The target is single-stranded DNA-binding protein.

Target sequence: MAGSYNHIVLVGRLTKNPEIRYIQSGNAVTSFSIAVNRRSKQGDEAMFVDCVAWNGQSRKLADICNDYLKKGMTVLVDGRLAIREYTNKDGEKRKATEVVVNDMQMLDSKNAGGTNGGGSYGGGDRDYASSKAGSGTTDDAEAAVEDEIPF

Starting binder sequence: GRLSAEERREVLEGVLRFVRRKRREMGEGREFDETVRLTLRAVLHFMPVEGPGEVEEVEELARELLPLVPSERIRRRMRRLFRRYLRAMAAAQ

Here is the predicted structure of the unmutated complex.
């Protein structure tokens, strides 16, 4: 289905250990929160982003996140923004904003020395030699305004 | 928030693992190219560079990432991101 574009990549640190739960269908979902720094004219500030990861048919992402992520770990999250409405116990309508995780990558030294030698995730870290499908497109028209915010 | 040299290296290695995995899973194409570009922006924003000794690590990341992206248009945007990042570092000196 053609539709809008909705893609978020975040890098941040977990604020607490993840929590896994199971919905009525039996599918698993893992929730976690990451602290993401952002710049503002008032200086650097952290925002806290709630993330959810579901088990799918081809990948058990909820299980992976619950089993491997811990408070304080640095993680890359690749996903999409979701806003849902719910009614709280007082009958008030509220909105929950979450990132639905499509992919996750630990960026800590877990594979390089963060645990007792266990916890190797993704045995496919073999460097794949480059494959090229080069495209000689010049990007002259879109160069006018890029990222005006310093890093 | 400062990162140690070892922490920066770990982040860069993790990013490379992620991008190589996404290439295998998604194949090459527009969606993969945009994923790499977004990933680069997120990582450079996360990793403030605090001195000239860190320039080499960022340049190494660029050398490893740029060949993975077949679109020359996207590669030019990525090169501009790297240059802006390196200029911001120089100005912070």
């Amino acid at each position: 289905m053609a539709g809008s574009y909705n893609h978020i990549v975040l890098v941040g640190r977990l604020t607490k250990n993840p929590e896994i739960r199971y919905i009525q269908s039996g599918n698993a979902v893992t929730s976690f929160s990451i602290a993401v720094n952002r710049r503002s004219k008032q200086g650097d500030e952290a925002m806290f982003v709630d993330c959810v990861a579901w088990n799918g048919q081809s990948r058990k992402l909820a299980d992976i996140c619950n089993d491997y992520l811990k408070k304080g770990m640095t993680v890359l999250v690749d996903g999409r923004l979701a806003i849902r409405e719910y009614t709280n116990k007082d009958g008030e309508k509220r909105k929950a904003t979450e990132v639905v995780v499509n992919d996750m990558q630990m960026l800590d030294s877990k594979n390089a020395g963060g645990t007792n030698g266990g916890g190797s995730y993704g045995g496919g870290d073999r460097d794949y030699a480059s494959s090229k499908a080069g495209s000689g497109t010049t990007d002259d028209a879109e160069a006018a305004v890029e990222d005006e915010i310093p890093f | 928030g400062r990162l140690s040299a070892e922490e920066r290296r770990e982040v860069l290695e993790g990013v490379l693992r992620f991008v190589r995995r996404k290439r295998r899973e998604m194949g090459e194409g527009r969606e993969f190219d945009e994923t790499v570009r977004l990933t680069l922006r997120a990582v450079l924003h996360f990793m403030p560079v605090e001195g000239p000794g860190e320039v080499e690590e960022v340049e190494e990341l660029a050398r490893e990432l740029l060949p993975l992206v077949p679109s020359e248009r996207i590669r030019r945007r990525m090169r501009r991101l790297f240059r802006r990042y390196l200029r911001a570092m120089a100005a912070a000196q």

All structures and binding outcomes described here are computed predictions, not measurements.

The first round changes the binder from E to R at position 10 and H to A at position 45. E10, in helix 1, rests against target S109, while H45, in helix 2, grazes target R39. Predicted binding is up, and the variant becomes the parent sequence. The binder repositions, with R10 against target K110 and A45 making no lasting contact. Neither substitution can be credited alone.

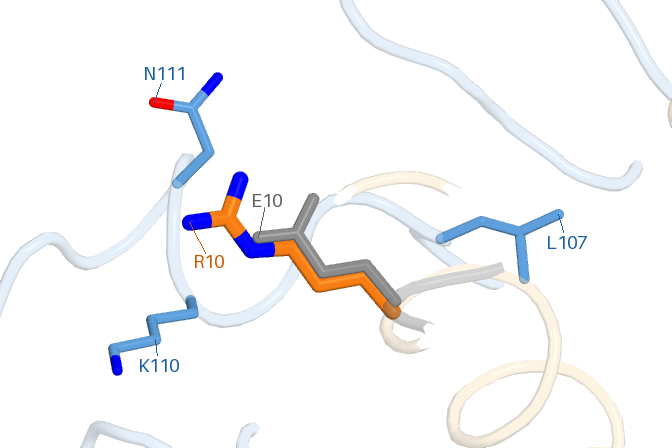
E to R at position 10 near target L107, K110 and N111, with the old side chain gray, the new one orange and target residues blue. These views use one predicted model apiece and draw its polar contacts as dashes; the text follows the consensus of the predictions, so the two can differ.

The next round substitutes E to Q at position 25, where the helix 1 glutamate lies near the like-charged target D103. The predicted binding verdict is neutral, and the parent sequence stands. Q25 only brushes target R59 and D103 as the binder moves, suggesting that the repulsion costs little.

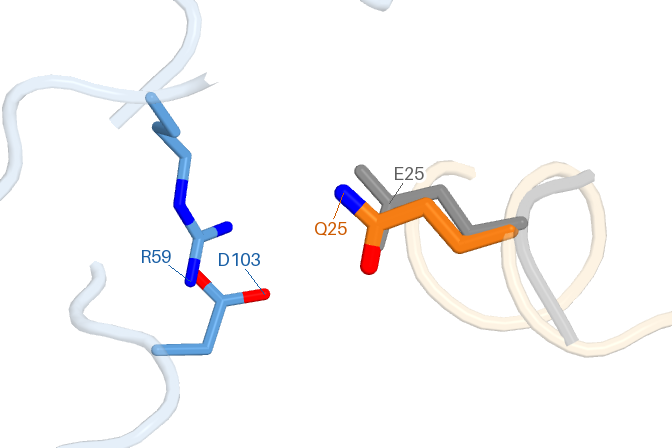
E to Q at position 25, with target R59 and D103.

R to H at position 21 is paired with K to Y at position 22. Both original helix 1 residues form salt bridges with target D103. R21 also hydrogen bonds to target Q105, touches F151 and lies near the like-charged R59. In predicted binding, this variant falls far short of the parent sequence. It cannot be placed reliably on the target. Neither replacement carries a dependable positive charge, so losing the pairing with D103 is a likely cause, although the two effects are not separated.

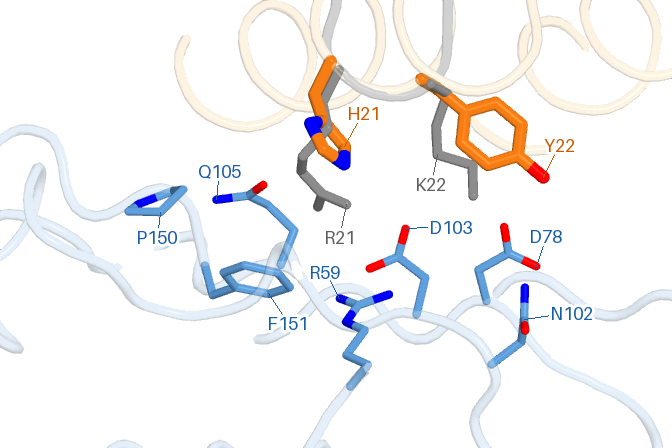
R to H at position 21 and K to Y at position 22, with target R59, D78, N102, D103, Q105, P150 and F151.

In helix 2, L to I at position 38 alters a side chain that lies against target H7 and V9. The modelled association is weaker than in the parent sequence. I38 keeps only V9, the binder shifts, and binder F18 loses contact with target D78. Isoleucine branches closer to the backbone, which probably fits this site less well despite similar hydrophobicity.

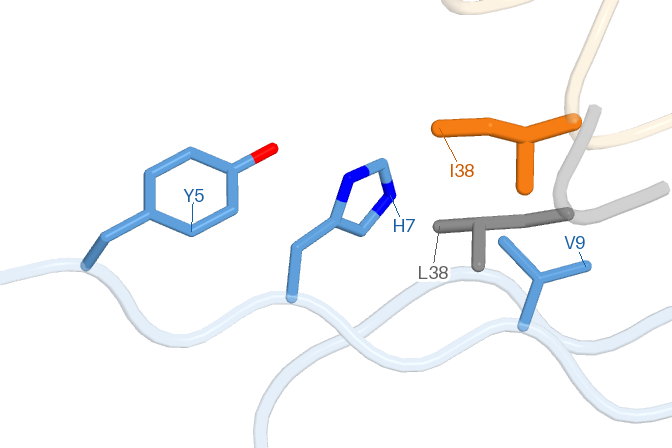
L to I at position 38, with target Y5, H7 and V9.

R to V at position 10 replaces the arginine resting against target K110. Predicted binding is flat, so R10 stays. V10 meets target D108 and S109 in an adjusted pose. A positive charge therefore seems unnecessary here, and the first round's gain may owe more to removing E10 or H45 than to adding arginine.

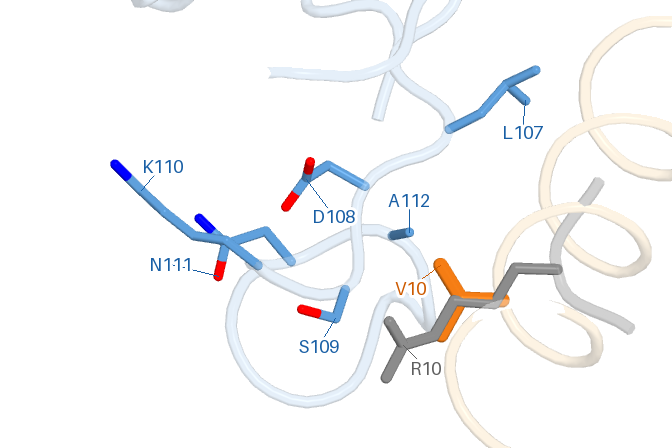
R to V at position 10, with target L107 through A112.

The following round combines E to L at position 34 with F to M at position 46, both in helix 2. E34 has marginal contact with target Y5, whereas F46 sits against target V11 and T74. The computed verdict on binding is strongly unfavorable. No trustworthy arrangement of the complex emerges. Loss of the aromatic ring is a plausible cause, but this pair cannot establish it.

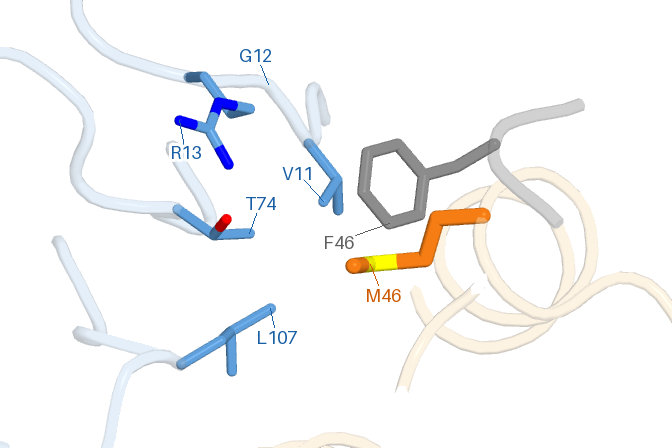
F to M at position 46, with target V11, G12, R13, T74 and L107.

F to L at position 46 changes the same contact with target V11 and T74, this time alone. The variant's predicted binding trails that of the parent sequence by a wide margin. The binder reorients, and L46 retains V11 but not T74. Together with the methionine variant, this suggests that the site needs the broad, flat ring of phenylalanine and that hydrophobicity alone is insufficient.

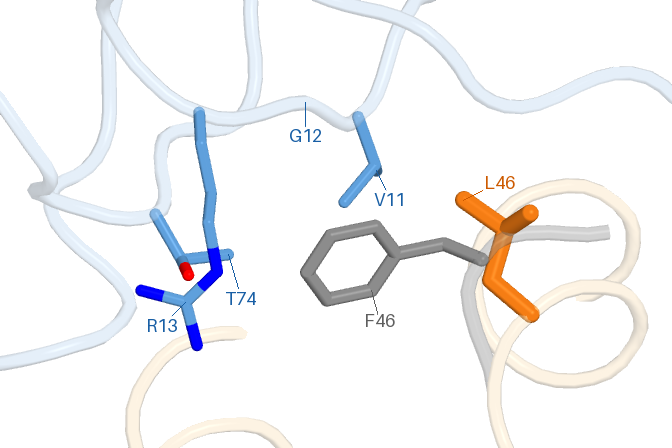
F to L at position 46, with target V11, G12, R13 and T74.

Helix 1 next receives E to A at position 6 and F to Y at position 18. E6 has no persistent target contact, while F18 lies across target L76, D78, D103 and Q105. The interaction is expected to be weaker than in the parent sequence. A6 remains free of the target, and Y18, in a shifted pose, keeps the other three contacts and hydrogen bonds to D78. That bond may not repay the cost of burying a hydroxyl group, though A6 could also contribute.

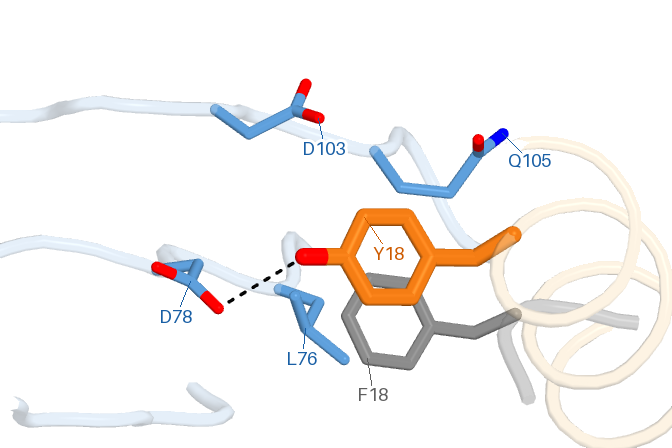
F to Y at position 18, with target L76, D78, D103 and Q105.

P to G at position 48 replaces a helix 2 proline that skims target R39. Predicted binding is up, and this variant becomes the parent sequence. G48 still only skims R39, but the binder resettles and its neighbors engage. Binder V49 now lies against target N37 and R38, and binder E50 forms a salt bridge with target R13. Exchanging a rigid proline for a flexible glycine probably lets this segment reach the target.

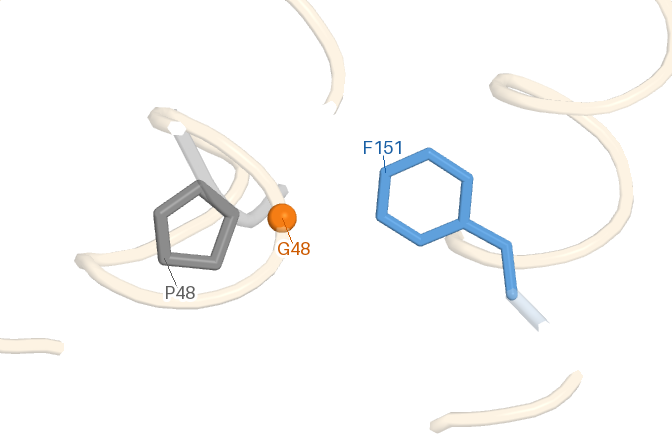
P to G at position 48, with target F151.

E to P at position 72 affects a helix 4 residue that does not engage the target. The predicted effect on binding is neutral, and the substitution is not kept. Although the pose changes, P72 also stays clear of the target, which may explain the tolerance.

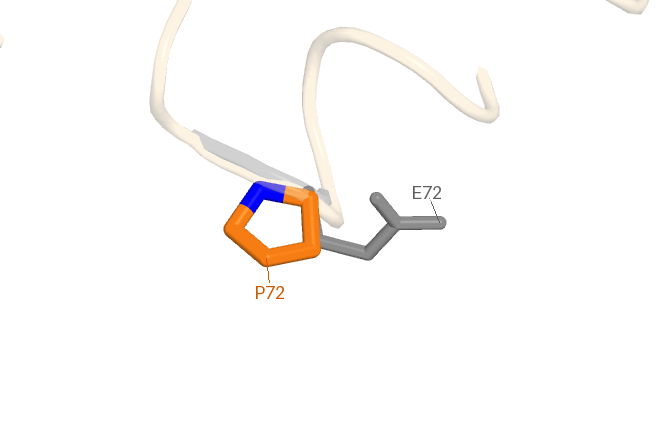
E to P at position 72, with no target residue close enough to draw.

V to A at position 43 shortens a helix 2 side chain in slight contact with target V11. The variant underperforms the parent sequence in modelled binding. A43 keeps that slight contact, but the binder moves, separating its T35 from target H7 and its V49 from target N37 and R38. The valine's bulk may help hold helix 2 in position.

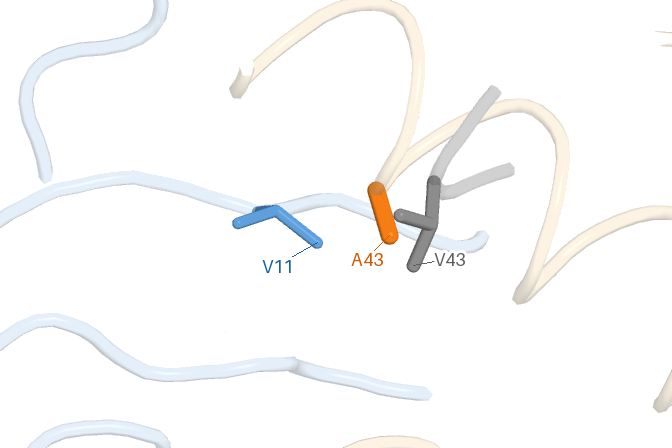
V to A at position 43, with target V11.

G to A at position 14 adds a methyl group where helix 1 lightly touches target Q105, M106, L107 and A112. The predicted interaction is far weaker than in the parent sequence. A14 presses against Q105 and L107, and the binder is displaced. Glycine probably permits a close approach that even a methyl group obstructs.

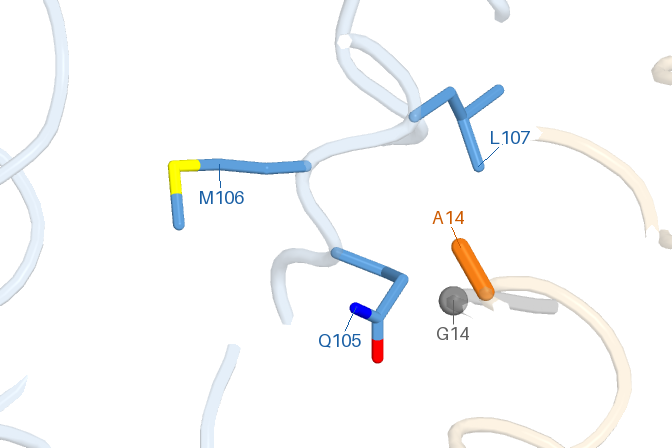
G to A at position 14, with target Q105, M106 and L107.

A to P at position 5 accompanies R to L at position 8, in a stretch of helix 1 where neither residue holds a target contact. Computed binding is down. The new residues make no contact either, yet the binder shifts and its V49 and E50 lose their target partners. Local contacts do not explain this, although an altered helix start might.

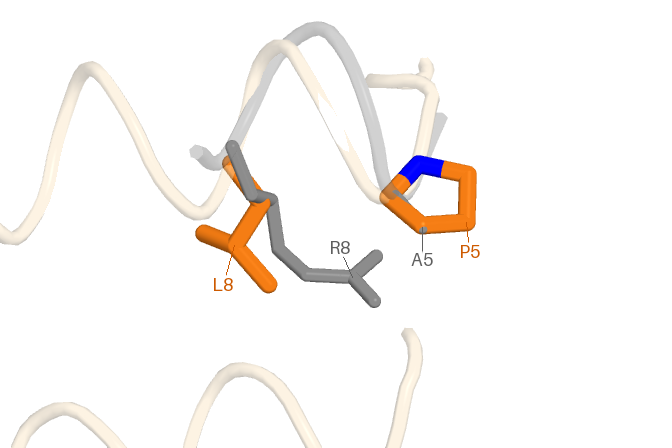
A to P at position 5 and R to L at position 8, with no target residue close enough to draw.

Another round joins L to Q at position 44, in helix 2, with Y to N at position 85, in helix 4. Neither original residue engages the target consistently. The predicted binding verdict is unfavorable. Q44 and N85 also remain off the interface, but the pose changes and the contacts of binder V49 and E50 again disappear. Replacing large hydrophobic groups with polar ones may loosen the binder's own fold.

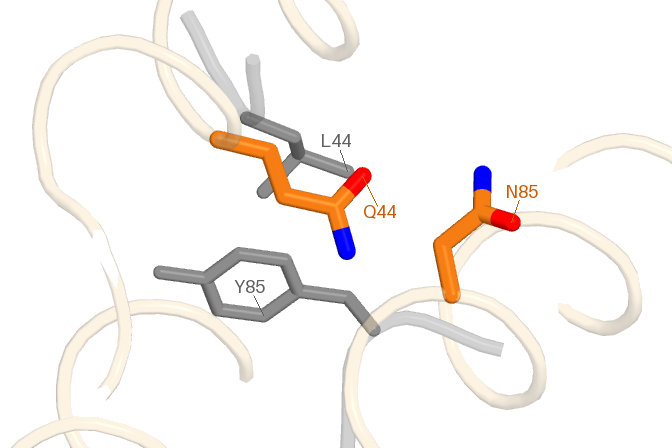
L to Q at position 44 and Y to N at position 85, with no target residue close enough to draw.

R to E at position 41, in helix 2, is combined with M to E at position 89, in helix 4. Neither starting residue has a stable target contact. Predicted binding falls below that of the parent sequence. The binder moves, but neither glutamate engages the target, so the contacts leave the decline unexplained.

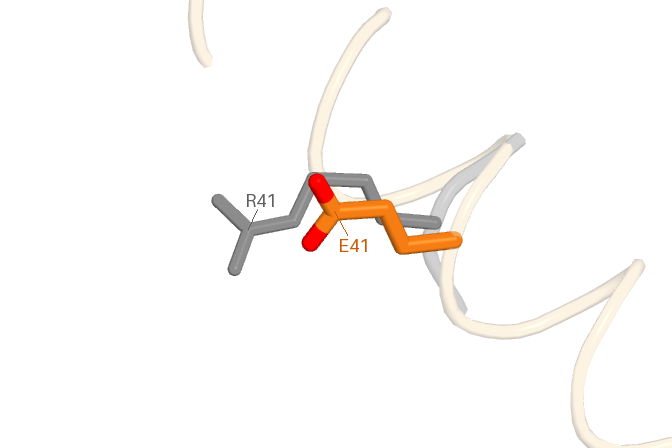
R to E at position 41, with no target residue close enough to draw.

The best design carries E to R at position 10, H to A at position 45 and P to G at position 48. It is predicted to bind far better than the starting design, with a confidently modelled interface.

Final binder sequence: GRLSAEERRRVLEGVLRFVRRKRREMGEGREFDETVRLTLRAVLAFMGVEGPGEVEEVEELARELLPLVPSERIRRRMRRLFRRYLRAMAAAQ

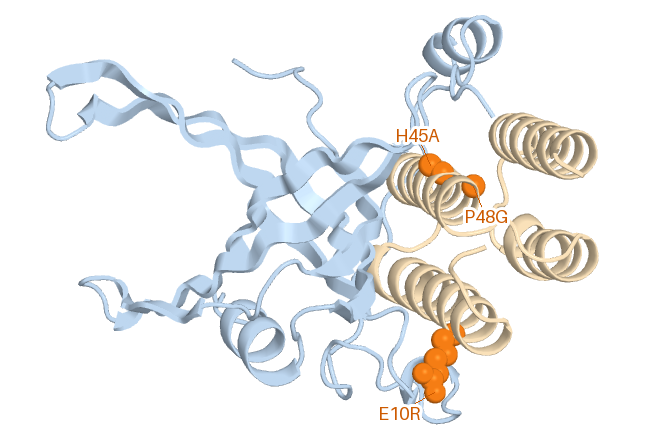
The final complex, with the target pale blue, the binder pale orange and side chains that differ from the start as orange spheres.

For this target, the predictions favor an interface carried by binder helices 1 and 2. On helix 1, they favor glycine at position 14 for close approach, phenylalanine at 18 across target L76, D78, D103 and Q105, and positive side chains at 21 and 22 beside target D103. Binder V11 and V15 cover target L107, and binder R17 hydrogen bonds to the backbone of target N111 and A112, although these three positions are untested. Position 10 accepts arginine or valine, and position 25 glutamate or glutamine.

On helix 2, the predictions favor leucine at position 38 against target H7 and V9, valine over alanine at 43, and phenylalanine at 46 against target V11 and T74. Glycine at 48 appears to let binder V49 and E50 reach target N37, R38 and R13. The models argue most strongly against adding bulk at 14, removing the ring at 46 or losing both charges at 21 and 22. They also advise caution away from the interface, where several paired substitutions weaken predicted binding without touching the target.